# Designing an antibody Fv against the Acidocella malonate decarboxylase delta subunit

Target sequence: MEQFQIRIEPARPAPGGRRLASLGVNASGNLELLVERSLPPGEAVFDIATAATGFRDLWEAVISDLCARLPVGGLHFSINDGGARPDVVGLRLMQGAALMEQPA

Starting Fv, numbered sequentially along each chain: VH: QVQLQESGPGLVKPSETLSLTCAVSGYSNISGQLWGWIRQPPGKGLEWIGSILNRGFTKYNPSLKSRVTISVDTSKNQFSLKLSSVTAADTAVYYCAGAPIEDVFFENWGQGTLVTVSS VL: QSVLTQPPSVSAAPGQKVTISCSGSSSLTDYEYVSWYQQLPGTAPKKLIYDNNKRPSGIPDRFSGSKSGTSATLGITGLQTGDEADYYCGTGPGLSRQVFGGGTKLEIK

Predicted starting complex, target first:
Amino acid sequence: MEQFQIRIEPARPAPGGRRLASLGVNASGNLELLVERSLPPGEAVFDIATAATGFRDLWEAVISDLCARLPVGGLHFSINDGGARPDVVGLRLMQGAALMEQPA
Amino acid sequence: QVQLQESGPGLVKPSETLSLTCAVSGYSNISGQLWGWIRQPPGKGLEWIGSILNRGFTKYNPSLKSRVTISVDTSKNQFSLKLSSVTAADTAVYYCAGAPIEDVFFENWGQGTLVTVSS
Amino acid sequence: QSVLTQPPSVSAAPGQKVTISCSGSSSLTDYEYVSWYQQLPGTAPKKLIYDNNKRPSGIPDRFSGSKSGTSATLGITGLQTGDEADYYCGTGPGLSRQVFGGGTKLEIK
Repeated sequence: MEQFQIRIEPARPAPGGRRLASLGVNASGNLELLVERSLPPGEAVFDIATAATGFRDLWEAVISDLCARLPVGGLHFSINDGGARPDVVGLRLMQGAALMEQPA
Repeated sequence: QVQLQESGPGLVKPSETLSLTCAVSGYSNISGQLWGWIRQPPGKGLEWIGSILNRGFTKYNPSLKSRVTISVDTSKNQFSLKLSSVTAADTAVYYCAGAPIEDVFFENWGQGTLVTVSS
Repeated sequence: QSVLTQPPSVSAAPGQKVTISCSGSSSLTDYEYVSWYQQLPGTAPKKLIYDNNKRPSGIPDRFSGSKSGTSATLGITGLQTGDEADYYCGTGPGLSRQVFGGGTKLEIK
């Protein structure tokens, strides 16, 4: 088990009004995600707890790619990862960001 | 109707661990909802202790976080609070509460249970 | 750590209007949302206002909320003796940085 934080600043403000969303499951090949609208709108934070050690650089690459494409400023992502592949990580993060775009 | 009920010892000795359970009724599965603990010292205001969503996401009041554990037992539809190393300052009415994830403000509250920390 | 300041007490006669303030020194920013809770004597708190100005189902429109800059206000019109209670403001989602104000005692004279 490895834990670390990735901070993205600057980040474009996330649209929508939804305050909290969760999805996924902490199981092999998957992850559980919680997204909170709790930060200043110019930054995003990703707290990762992962079963797979030594992949921080891969997490940074996936997250940086996501943040280049999607406005996630103001959002705090908490991730409990069961060893998800990069495509599952990207999908879960995009799903979480999309839920937060809903109105309050 | 969703109802919450606190239970646990009303008297705890200093330096010991305060342990409370909140039973949730009127709900088939408490996963996917936000559950929290709030306390109120006699004659004082409300203090948030911490909250839990599912079994894997907890947040604690920074002033308490070194001493607090909140957990969920989905098989019993219960969630719990443990507060270690208590002192007289931890004497309070303890409330459990729940919120729909979309609202994130506590809508359902238990009736509260007084826990006194005394020798 | 954020601190929310409320007046310790307010009073008014039945049928009148009051406002209760909630101010943060630096904690009520554009990205934070305010809730209000009513606590009747001897009872648990009840959600009264959320998302600054929204009322849960069952809360009459004589209760209103607003937020501007670093302060928020609960307004109560048409005061009834049953409104005598403690009122608390709070910020944030229940999972992150939940802060309550010190509470305001409303007395109906």

All structures and binding effects described here come from computational prediction, not from experiment.

## Light-chain p.Tyr33Gly + p.Pro93Gln

Light-chain Tyr33 rests against target Arg19, while Pro93 only grazes target Arg19 and Arg37. The variant ranks about level with the starting design, which remains the template. Gly33 hardly reaches the arginine, and Gln93 meets target Ser38. Either the ring contributes little or the new contact offsets its loss.

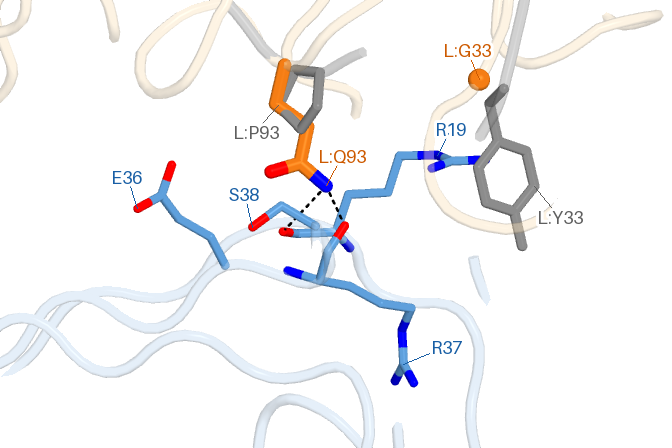
Light-chain p.Pro93Gln + p.Tyr33Gly, with old side chains gray, new ones orange, and target Arg19, Glu36, Arg37 and Ser38 blue. The close-ups each come from a single predicted structure, whose polar contacts are dashed; the text follows the consensus of the predictions, so the two can differ.

## Heavy-chain p.Phe57Met + light-chain p.Ser96Pro

Heavy-chain Phe57 lies across target Glu32, Leu33, Leu34, Ser78 and Asn80; light-chain Ser96 hydrogen-bonds to target Glu36. These swaps are predicted to impair binding severely. The variant cannot be placed reliably on the target, so any explanation is tentative, but it lacks both a broad ring and a hydrogen-bonding hydroxyl.

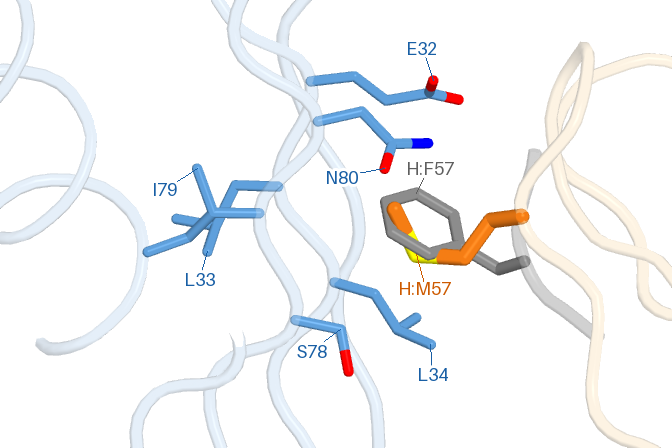
Heavy-chain p.Phe57Met with target Glu32, Leu33, Leu34, Ser78 and Asn80.

## Heavy-chain p.Asn54His + p.Glu102Gln

Heavy-chain Asn54 hydrogen-bonds to target Glu32, and Glu102 has no lasting partner. The pair is predicted to be tolerated, without gain, and the template stays. His54 bonds to target Ser22 instead, apparently an even trade, while Gln102 just brushes target Arg19.

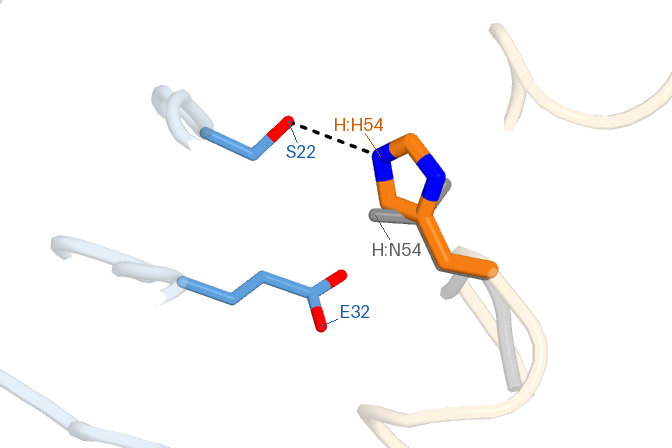
Heavy-chain p.Asn54His with target Ser22 and Glu32.

## Heavy-chain p.Leu53Phe + p.Gly56Thr

Heavy-chain Leu53 touches target Leu34, and the Gly56 backbone bonds to target Asn80. Predicted to strengthen binding, this variant becomes the template.

Phe53 spans target Leu20, Ser22 and Leu34, while Thr56 packs against and hydrogen-bonds to target Glu32. Contacts with target Asn80 lapse, but the heavy-chain Asp103 backbone gains a bond to target Arg19. Wider coverage of the strands' leucines and the added hydroxyl may both help.

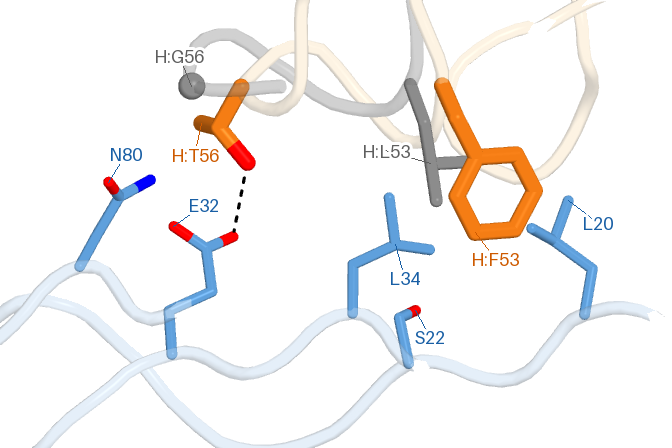
Heavy-chain p.Leu53Phe + p.Gly56Thr with target Leu20, Ser22, Glu32, Leu34 and Asn80.

## Light-chain p.Tyr31Thr + p.Ser96Asn

Light-chain Tyr31 lies along the target loop Leu39–Pro40–Pro41, and Ser96 bonds to target Glu36. The variant ranks far worse. Thr31 only skims the loop, and Asn96 bonds to target Ser38 and His76 instead. Aromatic rings pack well against prolines, which a short threonine probably cannot match.

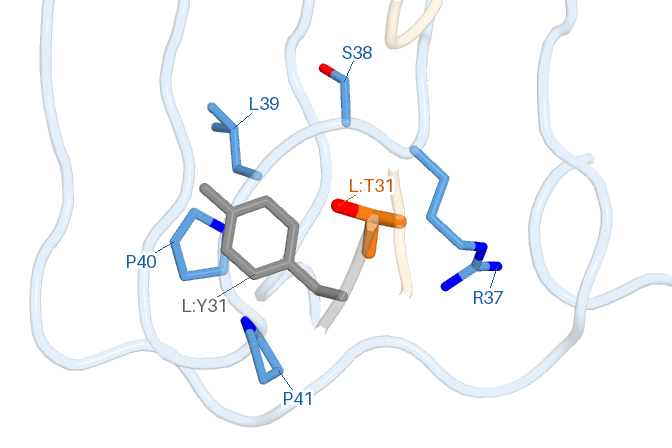
Light-chain p.Tyr31Thr with target Arg37 through Pro41.

## Light-chain p.Tyr31Arg + p.Tyr33Trp

Light-chain Tyr31 covers the target's proline loop, and Tyr33 contacts target Arg19. Together the swaps are predicted to weaken binding. Trp33 keeps its contact, but Arg31 gives up the loop and sits near target Arg37, where like charges probably repel.

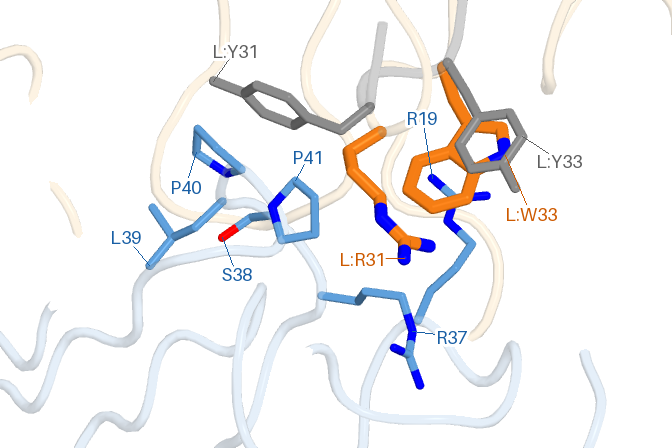
Light-chain p.Tyr31Arg + p.Tyr33Trp with target Arg19 and Arg37 through Pro41.

## Heavy-chain p.Leu34Ile + light-chain p.Pro93Lys

Neither heavy-chain Leu34 nor light-chain Pro93 touches the target consistently. The combination is predicted to be advantageous and becomes the template. Ile34 reaches target Leu20, Lys93 lies against target Ser38, and heavy-chain Lys59 forms a salt bridge with target Glu36. Recruiting two idle positions plausibly helps, though their shares cannot be separated.

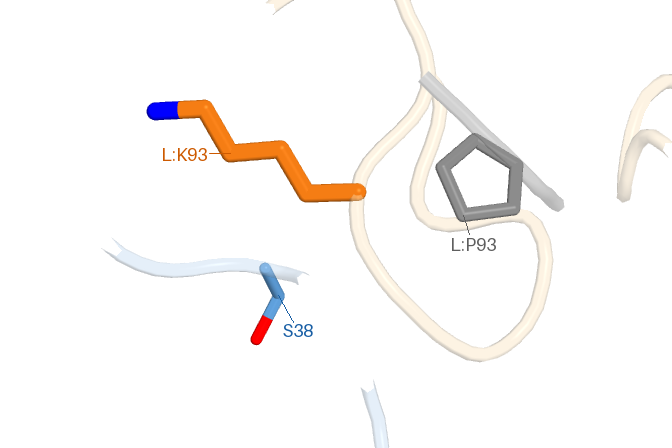
Light-chain p.Pro93Lys with target Ser38, the old binder superimposed on the new pose.

## Light-chain p.Tyr31Glu + p.Tyr33His + p.Leu95Val

Light-chain Tyr31 contacts target Leu39 and Pro40, and Tyr33 contacts target Arg19. Light-chain Leu95 touches target Leu20 and Leu34, its backbone bonding to target Glu36. This variant ranks worse.

His33 retains its contact, Val95 keeps only the backbone bond, and Glu31 disengages. The heavy-chain Lys59 salt bridge also disappears. With neither charge replacing light-chain Tyr31 successfully, lost loop packing is a likely contributor.

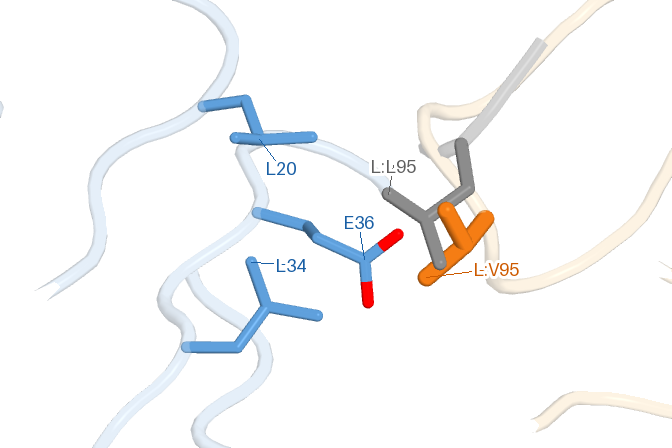
Light-chain p.Leu95Val with target Leu20, Leu34 and Glu36.

## Heavy-chain p.Thr58Ala + p.Ile101Thr + light-chain p.Leu95Val

Heavy-chain Thr58 has no steady contact, and Ile101 touches target Leu20. Light-chain Leu95 engages target Leu20, Leu34 and Glu36. The swaps are predicted to improve binding, and all three enter the template.

Ala58 remains unengaged, Thr101 keeps its contact, and Val95 holds target Leu34 and Glu36. Heavy-chain Lys59 loses its salt bridge, but heavy-chain Asn54 and Thr56 gain bonds to target Glu32 and Asn80, respectively. The benefit may therefore be indirect, through better seating of CDR-H2.

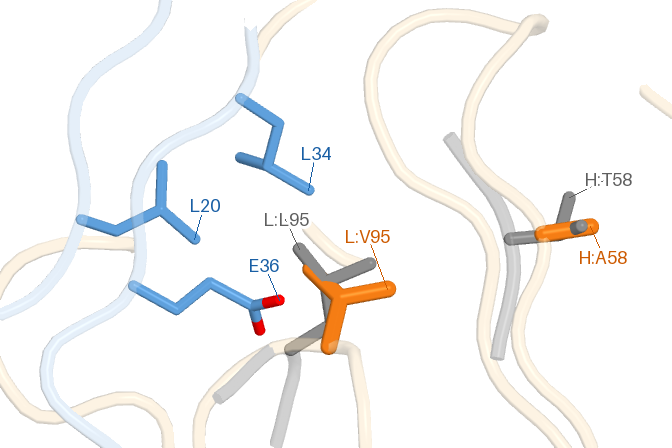
Light-chain p.Leu95Val + heavy-chain p.Thr58Ala with target Leu20, Leu34 and Glu36.

## Heavy-chain p.Thr56Leu + p.Phe57Gln + p.Asp103Arg

Heavy-chain Thr56 bonds to target Glu32 and Asn80, Phe57 covers the target strands, and the Asp103 backbone bonds to target Arg19. The set is predicted to be highly damaging. The pose shifts: Leu56 merely rests on target Asn80, while Gln57 and Arg103 make only glancing contacts. Losing the ring and several hydrogen bonds together probably unseats the heavy chain.

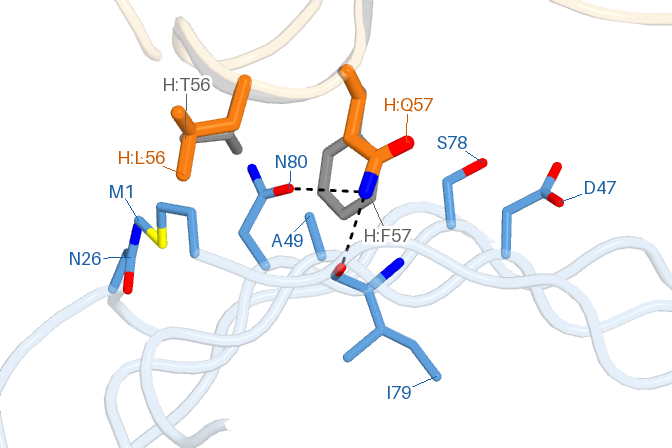
Heavy-chain p.Phe57Gln + p.Thr56Leu with target Asp47, Ala49, Ser78 and Asn80, the old binder superimposed on the new pose.

## Light-chain p.Asp51Ser + p.Val95Leu

Light-chain Asp51 forms a salt bridge with target Arg19, and Val95 contacts target Leu34 and Glu36. Binding is predicted to weaken. Ser51 finds no stable partner, and Leu95 retains only the backbone bond to target Glu36. Both the missing charge pair and the lost packing may matter.

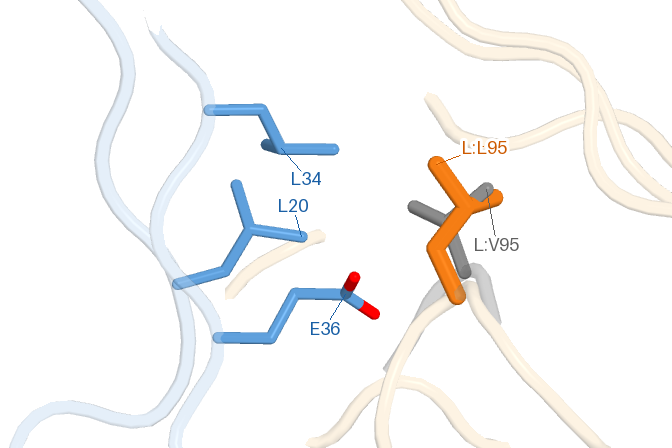
Light-chain p.Val95Leu with target Leu20, Leu34 and Glu36.

## Light-chain p.Asp51Ser + p.Val95Asp + p.Ser96Arg

Light-chain Asp51 pairs with target Arg19, Val95 engages target Leu34 and Glu36, and Ser96 bonds to target Glu36 and His76. The variant ranks much worse. Ser51 hydrogen-bonds to the arginine and Arg96 forms a salt bridge with target Asp47, but Asp95 barely reaches the target. The new bridge apparently cannot repay the loss of these residues' bonds to target Glu36.

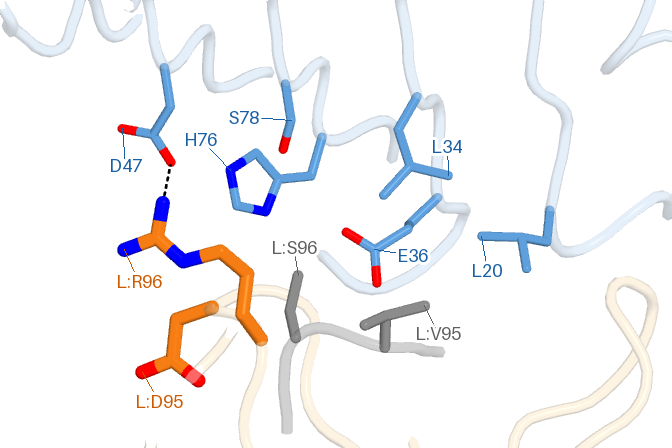
Light-chain p.Ser96Arg + p.Val95Asp with target Leu34, Glu36, Asp47 and His76.

## Heavy-chain p.Phe57Leu + light-chain p.Tyr31Phe + p.Gly94Phe

Heavy-chain Phe57 covers the target strands, light-chain Tyr31 lines the proline loop, and light-chain Gly94 grazes target Glu36. These swaps are predicted to impair binding greatly. No trustworthy pose emerges to explain why, though replacing a glycine with a bulky ring could distort CDR-L3.

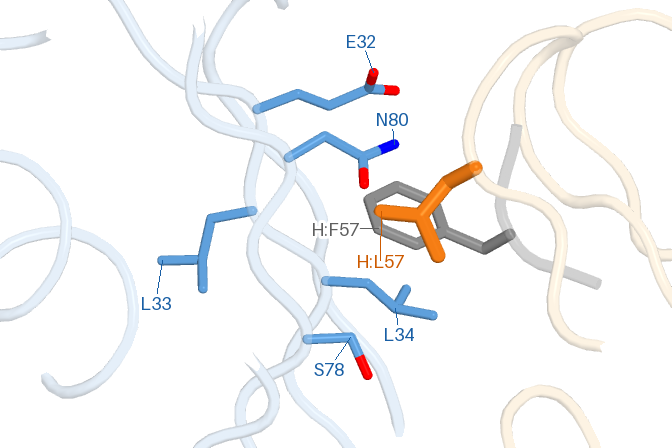
Heavy-chain p.Phe57Leu with target Glu32, Leu33, Leu34, Ser78 and Asn80.

## Heavy-chain p.Thr56Ala + p.Phe57Met + light-chain p.Ser96Thr

Heavy-chain Thr56 bonds to target Glu32 and Asn80, Phe57 packs against target Glu32 through Leu34 and Ser78, and light-chain Ser96 bonds to target Glu36 and His76. The variant ranks far below the template.

Ala56 loses both bonds, Met57 misses target Leu33, and Thr96 keeps its bonds to target Glu36 but only packs against His76. Even conservative swaps seem costly when their losses accumulate.

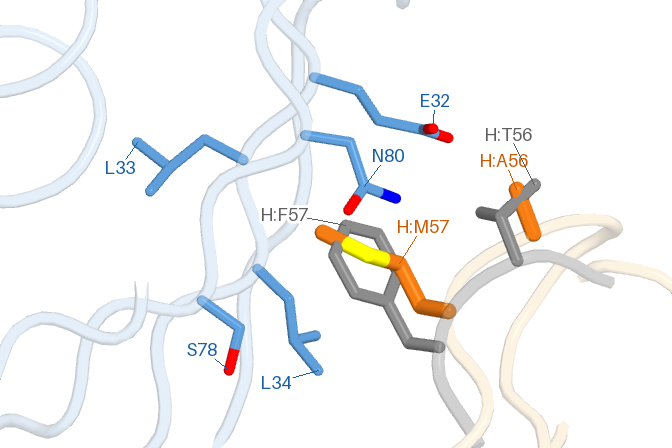
Heavy-chain p.Phe57Met + p.Thr56Ala with target Glu32, Leu33, Leu34, Ser78 and Asn80.

## Light-chain p.Gly94Ser + p.Ser96Phe

Light-chain Gly94 brushes target Glu36, while Ser96 bonds to it and to target His76. The pair is predicted to be very damaging. Ser94 gains a bond to target Glu36, but Phe96 trades its hydrogen bonds for packing, and light-chain Val95 loses target Leu34. A large ring probably crowds this polar spot.

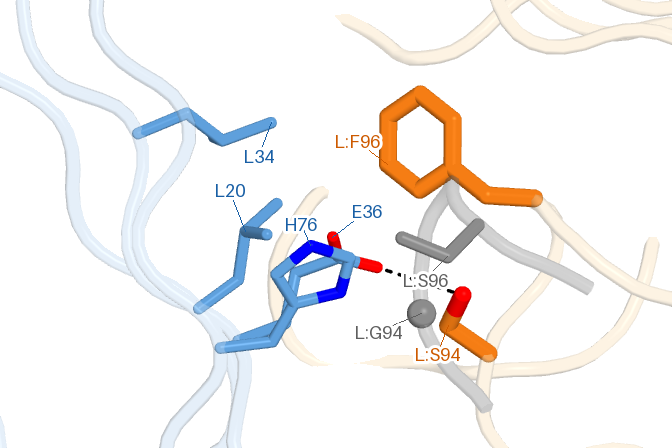
Light-chain p.Ser96Phe + p.Gly94Ser with target Leu20, Leu34, Glu36 and His76.

## Heavy-chain p.Asp103Ile + p.Val104Thr + light-chain p.Asp51Gly

All three residues meet target Arg19: heavy-chain Asp103 through its backbone, Val104 lightly, and light-chain Asp51 through a salt bridge. The swaps are predicted to weaken binding sharply. None of the replacements holds a contact. Light-chain Tyr31 gains a backbone bond to the arginine, seemingly a poor substitute for two nearby acids.

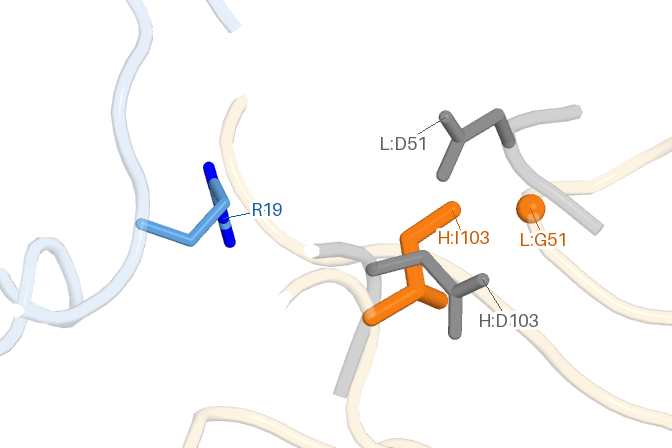
Heavy-chain p.Asp103Ile + light-chain p.Asp51Gly with target Arg19.

## Heavy-chain p.Phe53Tyr + p.Phe57Val + light-chain p.Gly94Val

Heavy-chain Phe53 covers target Leu20, Ser22 and Leu34, Phe57 spans target Glu32 through Leu34 and Ser78, and light-chain Gly94 skims target Glu36. This variant ranks far worse.

Tyr53 adds target Ala21, but Val57 loses target Leu33 and Ser78, and Val94 disengages. Heavy-chain Asn54 and Thr56 also release target Glu32, suggesting that the larger ring at 57 helps seat its neighbors.

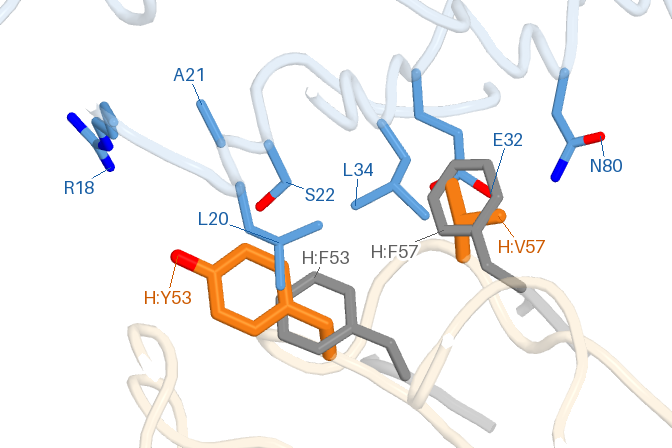
Heavy-chain p.Phe57Val + p.Phe53Tyr with target Leu20, Ala21, Ser22, Glu32 and Leu34.

## What this target wants from a binder

The best design carries heavy-chain p.Leu34Ile + p.Leu53Phe + p.Gly56Thr + p.Thr58Ala + p.Ile101Thr and light-chain p.Pro93Lys + p.Leu95Val. It ranks far better than the start, and its interface is predicted with confidence.

Final sequence: VH: QVQLQESGPGLVKPSETLSLTCAVSGYSNISGQIWGWIRQPPGKGLEWIGSIFNRTFAKYNPSLKSRVTISVDTSKNQFSLKLSSVTAADTAVYYCAGAPTEDVFFENWGQGTLVTVSS VL: QSVLTQPPSVSAAPGQKVTISCSGSSSLTDYEYVSWYQQLPGTAPKKLIYDNNKRPSGIPDRFSGSKSGTSATLGITGLQTGDEADYYCGTGKGVSRQVFGGGTKLEIK

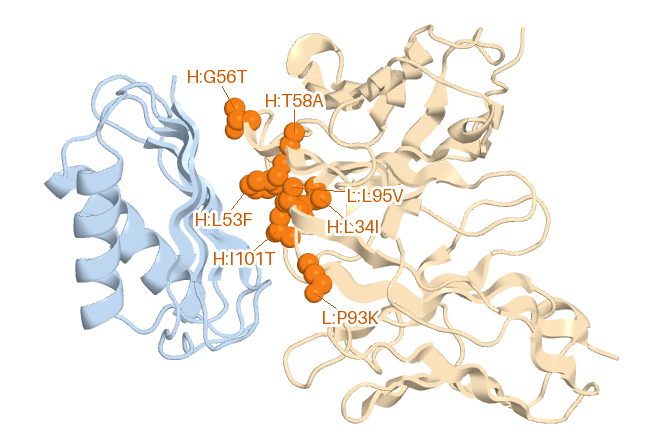
The final complex, with the target pale blue, the binder pale orange and side chains differing from the start as orange spheres.

The predictions favor hydrophobic cover over target Leu20 and Leu34, from heavy-chain Ile34, Phe53 and Phe57 and light-chain Val95. Around this patch they favor small hydrogen-bonding side chains: heavy-chain Thr56 for target Glu32, and light-chain Ser96 for target Glu36 and His76. The target's loops suit light-chain Tyr31 against the prolines and light-chain Asp51 opposite Arg19.

The predictions disfavor nonaromatic residues at heavy-chain 57, short or charged ones at light-chain 31, bulk at light-chain 94 or 96, and loss of the acid at light-chain 51. Because every variant combines swaps, these preferences are inferred from recurring patterns, and none is established by a single swap.